# A minibinder for the NIP7 pre-PUA domain protein

The target is the 60S ribosome subunit biogenesis protein NIP7 pre-PUA domain-containing protein from Candidatus Woesearchaeota archaeon.

Target sequence: MQNLKILNSKETKEILSVLESQYGTDYSLLLKSYVLLMNKDNKLFIVNKEFALLDTSKVRINSLGMYIGELHNNQIRLSIEGSQLLGKNAKKNVFELSKDREREWLRGKDIEVVYENTGFLIMICKNEGEKHSEDFLGAGKVKDNRLMNFVSKNRRIASSD

Starting binder: EEPRLWYQILAERDEDGRVISADVPAIPNEEAAERKVRANPENGDFVPAEEAYRTLRRILGLD

Predicted structure:
Amino acid sequence: MQNLKILNSKETKEILSVLESQYGTDYSLLLKSYVLLMNKDNKLFIVNKEFALLDTSKVRINSLGMYIGELHNNQIRLSIEGSQLLGKNAKKNVFELSKDREREWLRGKDIEVVYENTGFLIMICKNEGEKHSEDFLGAGKVKDNRLMNFVSKNRRIASSD
Amino acid sequence: EEPRLWYQILAERDEDGRVISADVPAIPNEEAAERKVRANPENGDFVPAEEAYRTLRRILGLD
Repeated sequence: MQNLKILNSKETKEILSVLESQYGTDYSLLLKSYVLLMNKDNKLFIVNKEFALLDTSKVRINSLGMYIGELHNNQIRLSIEGSQLLGKNAKKNVFELSKDREREWLRGKDIEVVYENTGFLIMICKNEGEKHSEDFLGAGKVKDNRLMNFVSKNRRIASSD
Repeated sequence: EEPRLWYQILAERDEDGRVISADVPAIPNEEAAERKVRANPENGDFVPAEEAYRTLRRILGLD
């Protein structure tokens, strides 16, 4: 895999340590069935273990696995998929948006909040009356009373207002 | 026991039908797979890991 690095045991432990620092949970058991991959842009992916053993010498594999987040200055900014994977077990740095604010968030808007500066937050919105109790909406970070939005442009819904 | 990802194989082929490259994105479960296929039906399905692994081995010439 030309553009993907398979993380070794030491590198995997470093990622787990960052996640535990951010979200208060030892993710080693949740992630033990996967292999972590990182590309040249510090984006993290997971695969089931057998996929990491494939000989890809004859066919170029441009991307492999589920994108879960990006390593950024010893912090991990989770993707939407990463927040869905890790968010249910997070013990801290989880931010709940009201249903009114969810639409603004998905449009890519930053949101004015009164909140102390923290590391990267897992963003959630609870669903009243549905079997699953919350949706996971990726990552945010508060700086100077502004909840910065990291939903990628191609994942944003169109604005009509 | 442990969650298995669902995979899509997006293969690029040469004129002889040989696979020269592929993208292999994954998502966490069947429910997510159904939403993705509905949004992009031309890209083919997401399938369970066991099926994707067999297909990818065949594409890579590994049997």

Every structure and binding effect described here comes from computational prediction, not laboratory measurement.

## The binder's second helix and N-terminal loop

Trial 1. The predicted binding outcome for Tyr53→Val, with the starting binder as the baseline, is a wash. Tyr53, in the binder's second helix, lies against target Glu50, Phe51 and Leu54. The shorter valine lets go of Leu54 but still meets the other two, which apparently suffices. The baseline stays.

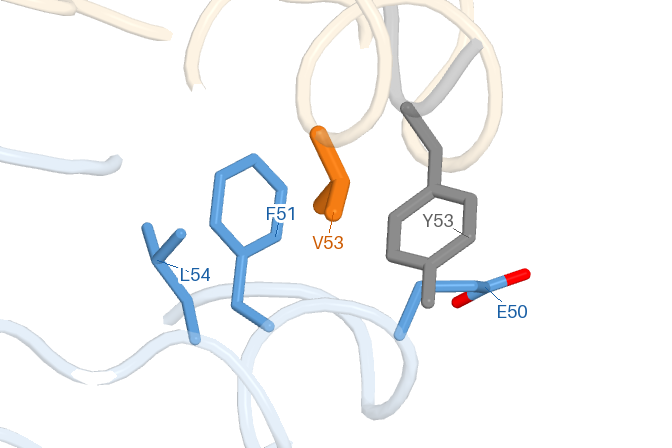
Tyr53→Val, with the old side chain gray, the new one orange, and target Glu50, Phe51 and Leu54 blue. Only one of the repeated predictions is pictured each time, with dashes for its possible hydrogen bonds; some don't hold up in repeat predictions, and the text doesn't count them.

Trial 2 looks at Leu5→Ala with Val19→Ala, both in loops. Predicted call: greatly reduced binding. Binder Leu5 normally nestles among target Tyr34, Ile46, Val47 and Met66, while binder Val19 only grazes target Val59. The variant cannot be placed reliably on the target. Losing leucine's hydrophobic bulk is the likelier cause, although the pair does not isolate it.

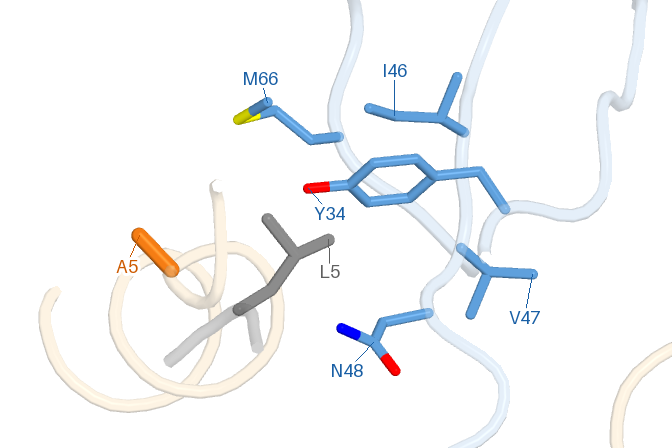
Leu5→Ala beside target Tyr34, Ile46, Val47, Asn48 and Met66.

Trial 3. For Leu5→Arg, predicted affinity is lower than the baseline's. Arginine finds no stable partner, giving up leucine's packing and its backbone hydrogen bond to target Asn48, and binder Glu2, Pro3 and Arg4 lose contacts too. A charged side chain probably cannot settle into this hydrophobic patch, unseating the loop.

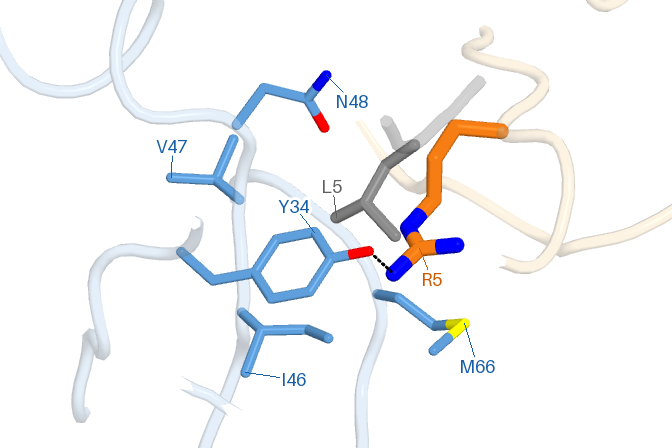
Leu5→Arg with target Tyr34, Ile46, Val47, Asn48 and Met66.

## The binder's second strand

Trial 4. When Ile27→Ala is introduced into the baseline, predicted binding improves. Either side chain only brushes target Met66, so local contacts do not explain the gain. Elsewhere, binder Lys36 forms a salt bridge with target Glu81, perhaps because the smaller residue lets the first helix shift. Ala27 is carried forward.

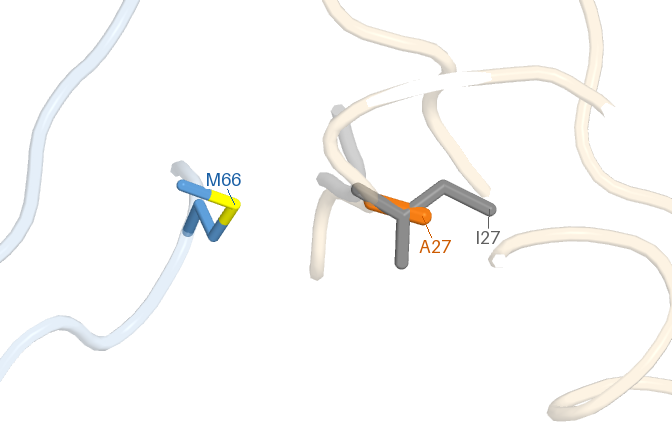
Ile27→Ala near target Met66.

Trial 5 pairs Ala22→Phe with Ala26→Asn, and the computed effect is strongly unfavorable for binding. Binder Phe22 keeps its backbone bonds and adds packing against target Val59 and Ile61. Binder Asn26 still hydrogen-bonds to target Gly65, but no longer backbone to backbone, and binder Arg4 loses its salt bridge to target Glu50. The added bulk may displace the binder, though neither mutation can be blamed alone.

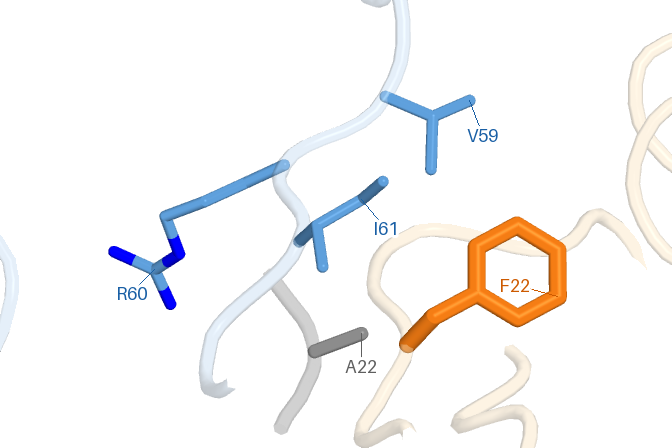
Ala22→Phe alongside target Val59, Arg60 and Ile61.

## The N-terminal loop with helix and strand partners

Trial 6. Against the baseline, the predicted outcome for Pro3→Met with Tyr53→Val is a large loss. In the baseline, the backbone of binder Pro3 bonds to target Tyr34 and Asn48; the variant has no trustworthy bound arrangement to compare. Val53 alone is neutral in the starting binder, so suspicion falls on methionine or the combination.

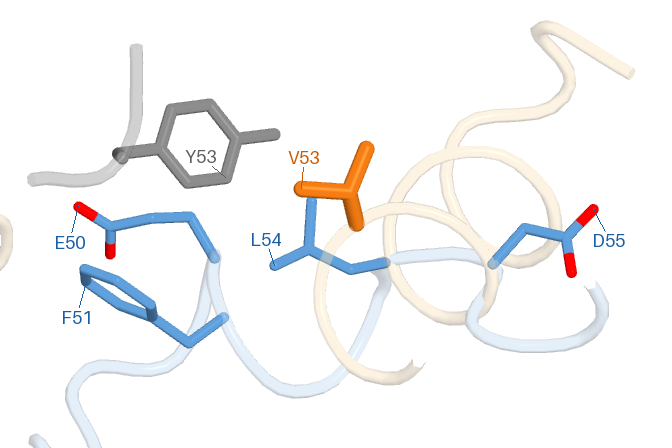
Tyr53→Val, with the variant overlaid on the earlier design's pose, near target Glu50, Phe51, Leu54 and Asp55.

Trial 7 examines Pro3→Lys with Ala49→Phe. Predicted call: essentially unchanged binding. Binder Lys3 preserves the bonds to target Tyr34 and Asn48, which use its backbone. In the second helix, Phe49 extends alanine's contact with target Phe51 to Asn48 and Glu50, but binder Arg4 and Ala52 lose packing there. The changes may cancel, and neither is kept.

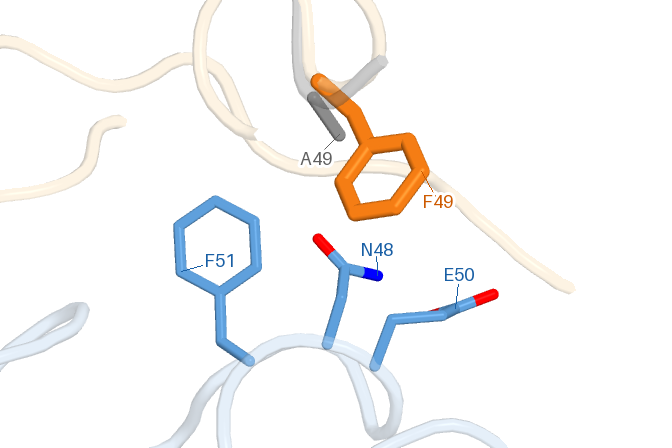
Ala49→Phe beside target Asn48, Glu50 and Phe51.

Trial 8. For Glu2→Leu with Pro25→Tyr, modelled affinity is higher than the baseline's. Binder Glu2 rests against target Ser33, whereas leucine reaches target Leu30, Tyr34 and Leu85 and pairs its backbone with that of Leu30. These largely nonpolar neighbours plausibly suit leucine better than a carboxylate. On the second strand, Tyr25 leans on target Ser63, where proline only skims target Gly65. The credit cannot be divided, and both mutations join Ala27 in the baseline.

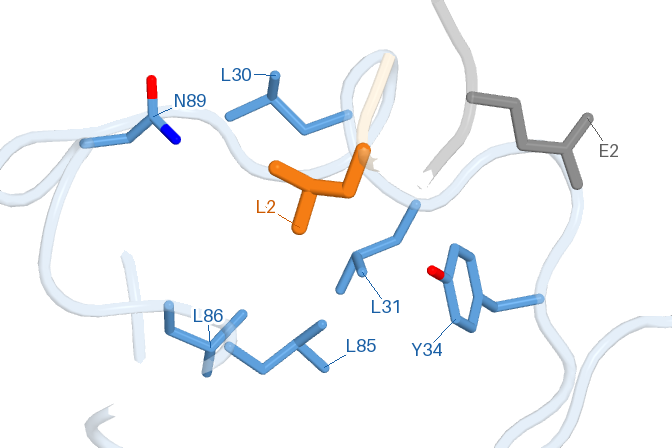
Glu2→Leu, with the unmutated binder overlaid on the variant's pose, among target residues including Leu30, Tyr34 and Leu85.

## The second strand and second helix

Trial 9. When Ala26→Gly and Arg57→Ile enter the baseline, predicted binding holds steady. Glycine trades alanine's packing against target Gly65 and Met66 for a backbone bond to Gly65. In the helix, isoleucine settles against target Leu54, which arginine scarcely reaches, while binder Leu2 leaves target Tyr34. The exchanges appear to balance, and the baseline stays.

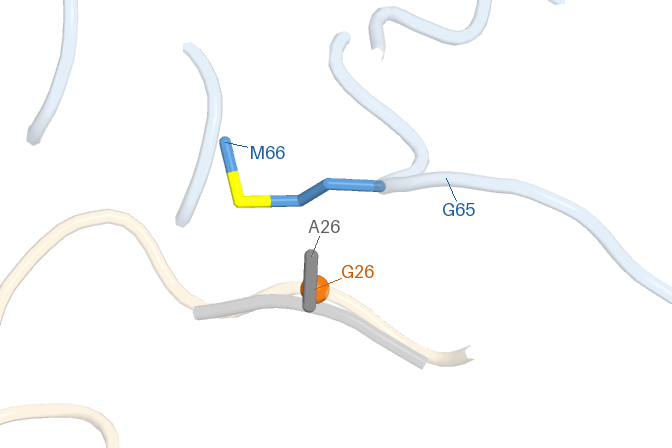
Ala26→Gly opposite target Gly65 and Met66.

Trial 10 combines Val24→Leu and Leu60→Lys, with an unfavorable predicted effect on binding. Binder Leu24 reaches target Phe51 but loses valine's contact with target Leu64 and backbone bond to Gly65. Binder Lys60 bonds to the backbone of target Asp55 and Val59 while abandoning Leu54 and Thr56. Weaker strand pairing, lost hydrophobic cover or both could be responsible.

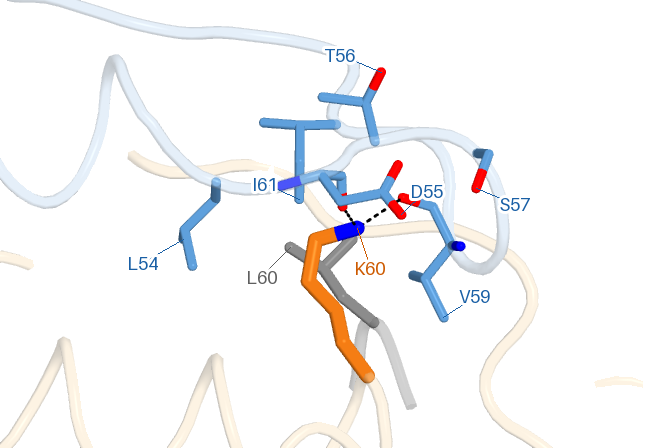
Leu60→Lys among target Leu54, Asp55, Thr56, Ser57, Val59 and Ile61.

Trial 11. The computed binding outcome for Tyr53→Ala, relative to the baseline, is a loss. Alanine still touches target Glu50 and Phe51 but misses Leu54. Valine also misses Leu54, without penalty in the starting binder, so that contact is an incomplete explanation. Alanine may bury too little surface, or the changed baseline may matter.

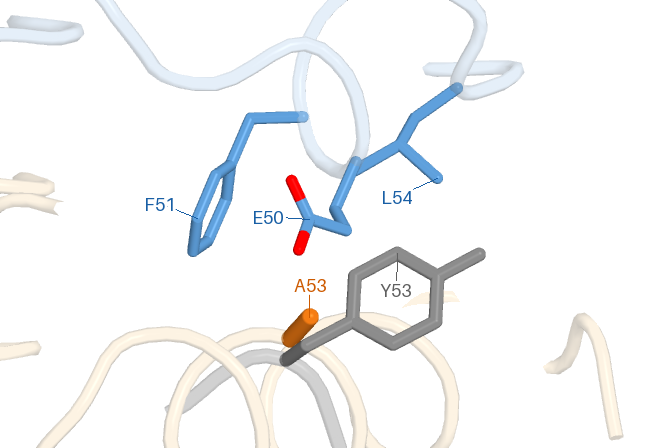
Tyr53→Ala facing target Glu50, Phe51 and Leu54.

Trial 12 looks at Ala27→Val. Predicted call: no real effect on binding. Like alanine and isoleucine at this strand position, valine hardly meets target Met66. Its extra carbons seem to offer the interface nothing, and Ala27 remains.

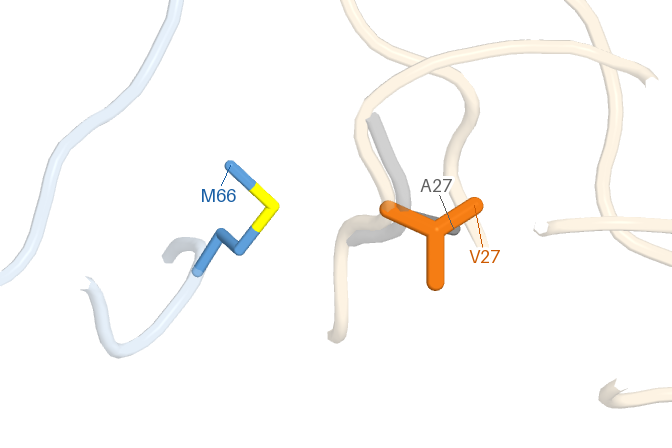
Ala27→Val near target Met66.

## The two strands and the surface around target Glu50

Trial 13. For Tyr7→Arg, expected affinity is far below the baseline's. Tyr7, on the binder's first strand, lies against target Val47, Asn48 and Phe51 and hydrogen-bonds to both the backbone and side chain of Asn48. Arginine retains only the side-chain bond, and binder Arg4 loses its salt bridge. A new bridge from binder Glu12 to target Arg60 does not compensate. The site appears to favor an aromatic ring with a polar tip.

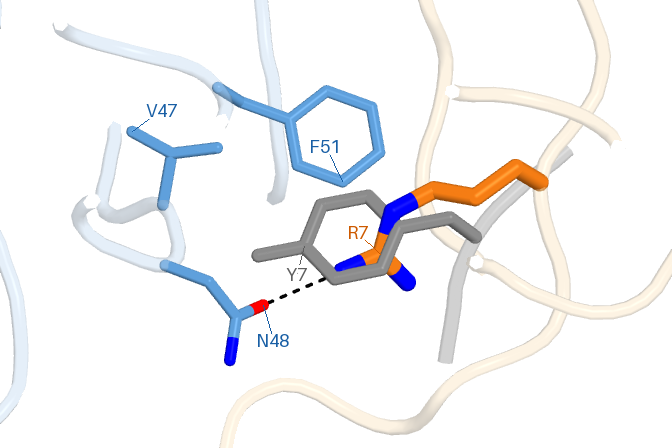
Tyr7→Arg beside target Val47, Asn48 and Phe51.

Trial 14. When Arg4→His and Val24→Trp are introduced, predicted binding declines sharply. Histidine gives up arginine's packing against target Asn48 and salt bridge to Glu50, and binder Leu2 loses contacts nearby. Tryptophan keeps the strand's backbone bonds and spreads across target Phe51, Leu54, Thr56, Ile61 and Leu64. That broader contact either fails to offset the loosened loop or itself crowds the interface.

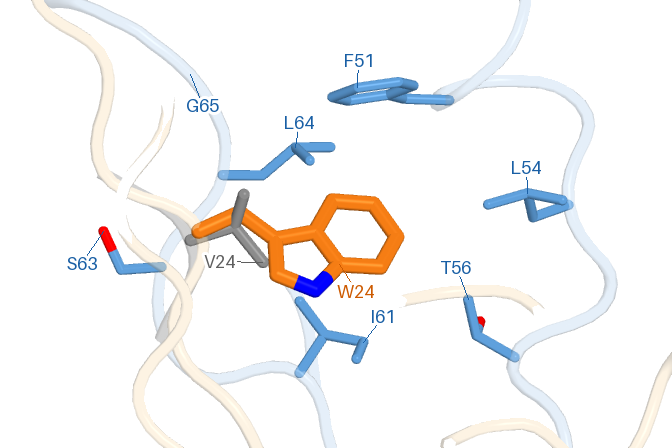
Val24→Trp among target residues including Phe51, Leu54, Thr56, Ile61 and Leu64.

Trial 15 is Asp23→Asn, and its modelled effect is neutral for binding. The amide preserves this strand residue's hydrogen bond to target Asn62 and adds contact with Ser63, suggesting that the negative charge is dispensable. The baseline keeps Asp23.

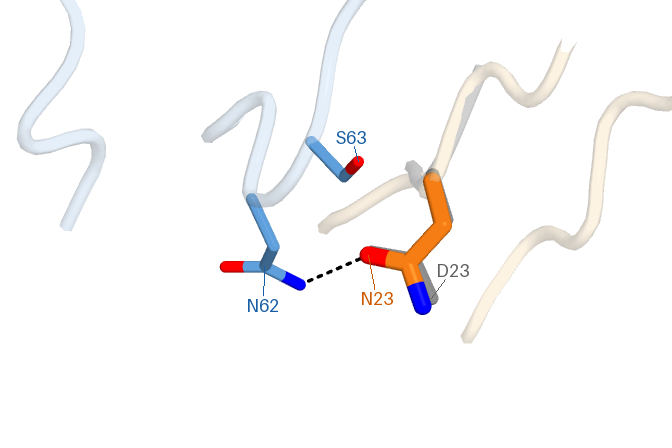
Asp23→Asn opposite target Asn62 and Ser63.

Trial 16. Compared with the baseline, the predicted outcome for Arg4→Met with Tyr53→Asp is a loss. Methionine cannot form the salt bridge to target Glu50 and merely grazes target Tyr34, while binder Leu2 again sheds contacts. Of tyrosine's partners, aspartate keeps only target Phe51, and its charge may repel Glu50. Either mutation could contribute.

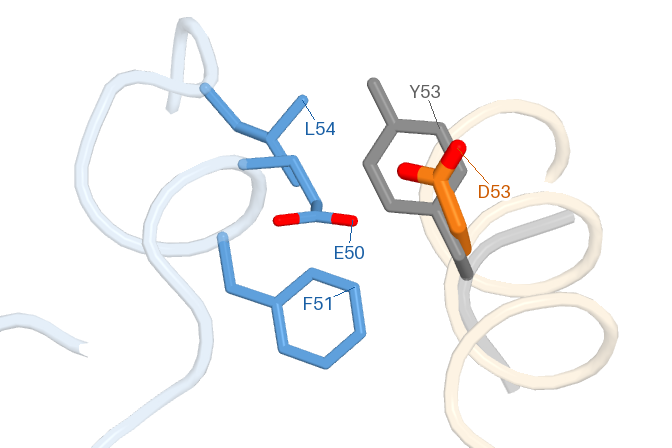
Tyr53→Asp facing target Glu50, Phe51 and Leu54.

## The strand edge and the binder's loops

Trial 17 examines Ile20→Val. Predicted call: binding is about the same. Both residues pair with target Arg60 through the backbone, and both are β-branched and suited to a strand, which probably explains the tolerance. Ile20 stays.

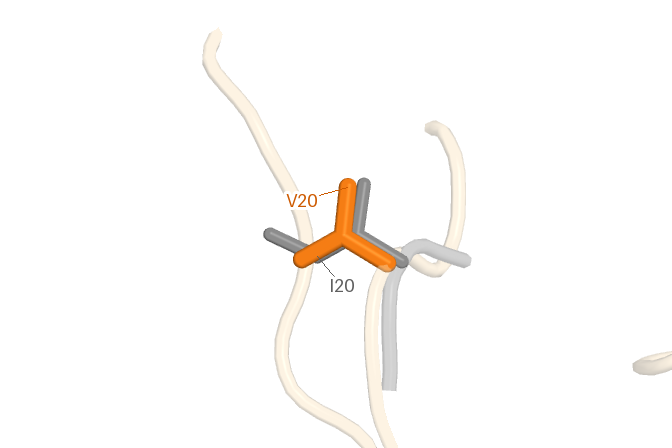
Ile20→Val, with no target residue near enough to be drawn.

Trial 18. For Leu5→Arg with Ala22→Gly, computed affinity is much lower than the baseline's. Arginine again fails to engage the hydrophobic patch, and the preceding binder residues lose contacts. Glycine retains the backbone bonds to target Arg60 and Asn62. Since Arg5 alone is unfavorable in trial 3, it likely contributes here, although a more flexible strand may add to the cost.

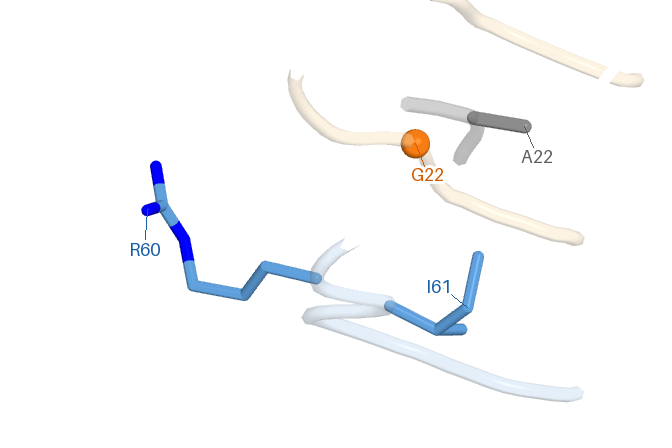
Ala22→Gly alongside target Arg60 and Ile61.

Trial 19. When the loop mutations Pro3→Gly and Pro28→Glu are introduced, predicted binding holds steady. The backbone bond from binder position 3 switches from target Tyr34 to Asn48, and binder Glu28 keeps target Met66 while exchanging Gln84 for Leu85. Binder Leu2 loses contacts, perhaps offset as binder Leu5 regains target Val47 and binder Ala26 bonds again to target Gly65. Neither mutation is kept.

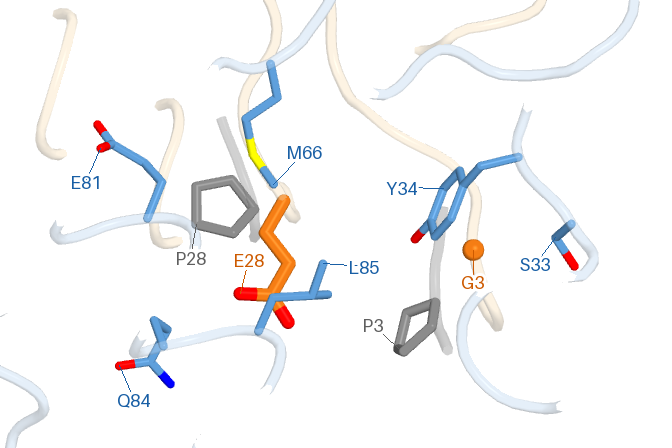
Pro28→Glu and Pro3→Gly with target Ser33, Tyr34, Met66, Glu81, Gln84 and Leu85.

## The whole interface

The best design is the baseline from trial 8, carrying Glu2→Leu, Pro25→Tyr and Ile27→Ala. It is predicted to bind far better than the starting binder, with a confidently modelled interface.

Final binder: ELPRLWYQILAERDEDGRVISADVYAAPNEEAAERKVRANPENGDFVPAEEAYRTLRRILGLD

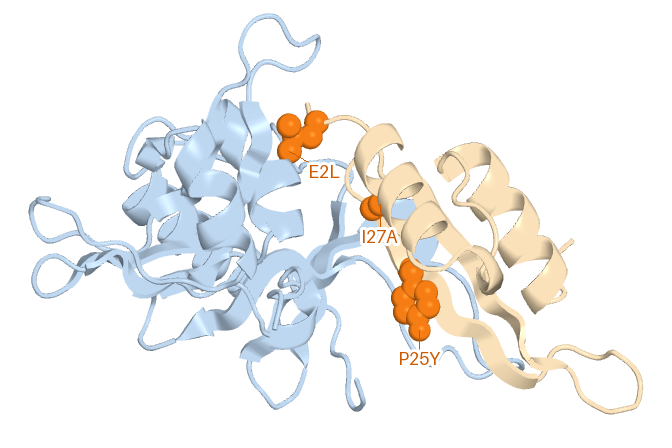
The final complex, with the target pale blue, the binder pale orange, and side chains that differ from the start as orange spheres.

The predictions favor a binder whose second strand pairs, through the backbone of positions 20, 22 and 24, with target residues from Arg60 to Gly65. They favor leucine at binder position 5 against target Tyr34, Ile46 and Met66, and tyrosine at 7 against target Asn48 and Phe51. Arginine at 4, bridging to target Glu50, also looks valuable, although it is only replaced in paired mutations. The second helix covers target Phe51, Leu54 and Val59 using leucines at binder positions 56 and 60 and, preferably, a hydrophobic residue larger than alanine at 53.

The predicted gains come from alanine at binder position 27, where valine does about as well, and from Leu2 and Tyr25 together. Conservative changes at 20 and 23 are tolerated. The predictions disfavor arginine at 5 or 7 and alanine at 53. Less certainly, because the evidence comes from pairs, they also argue against shrinking binder Leu5, enlarging positions 22, 24 or 26, placing methionine at 3, and putting a charge at 53 or 60.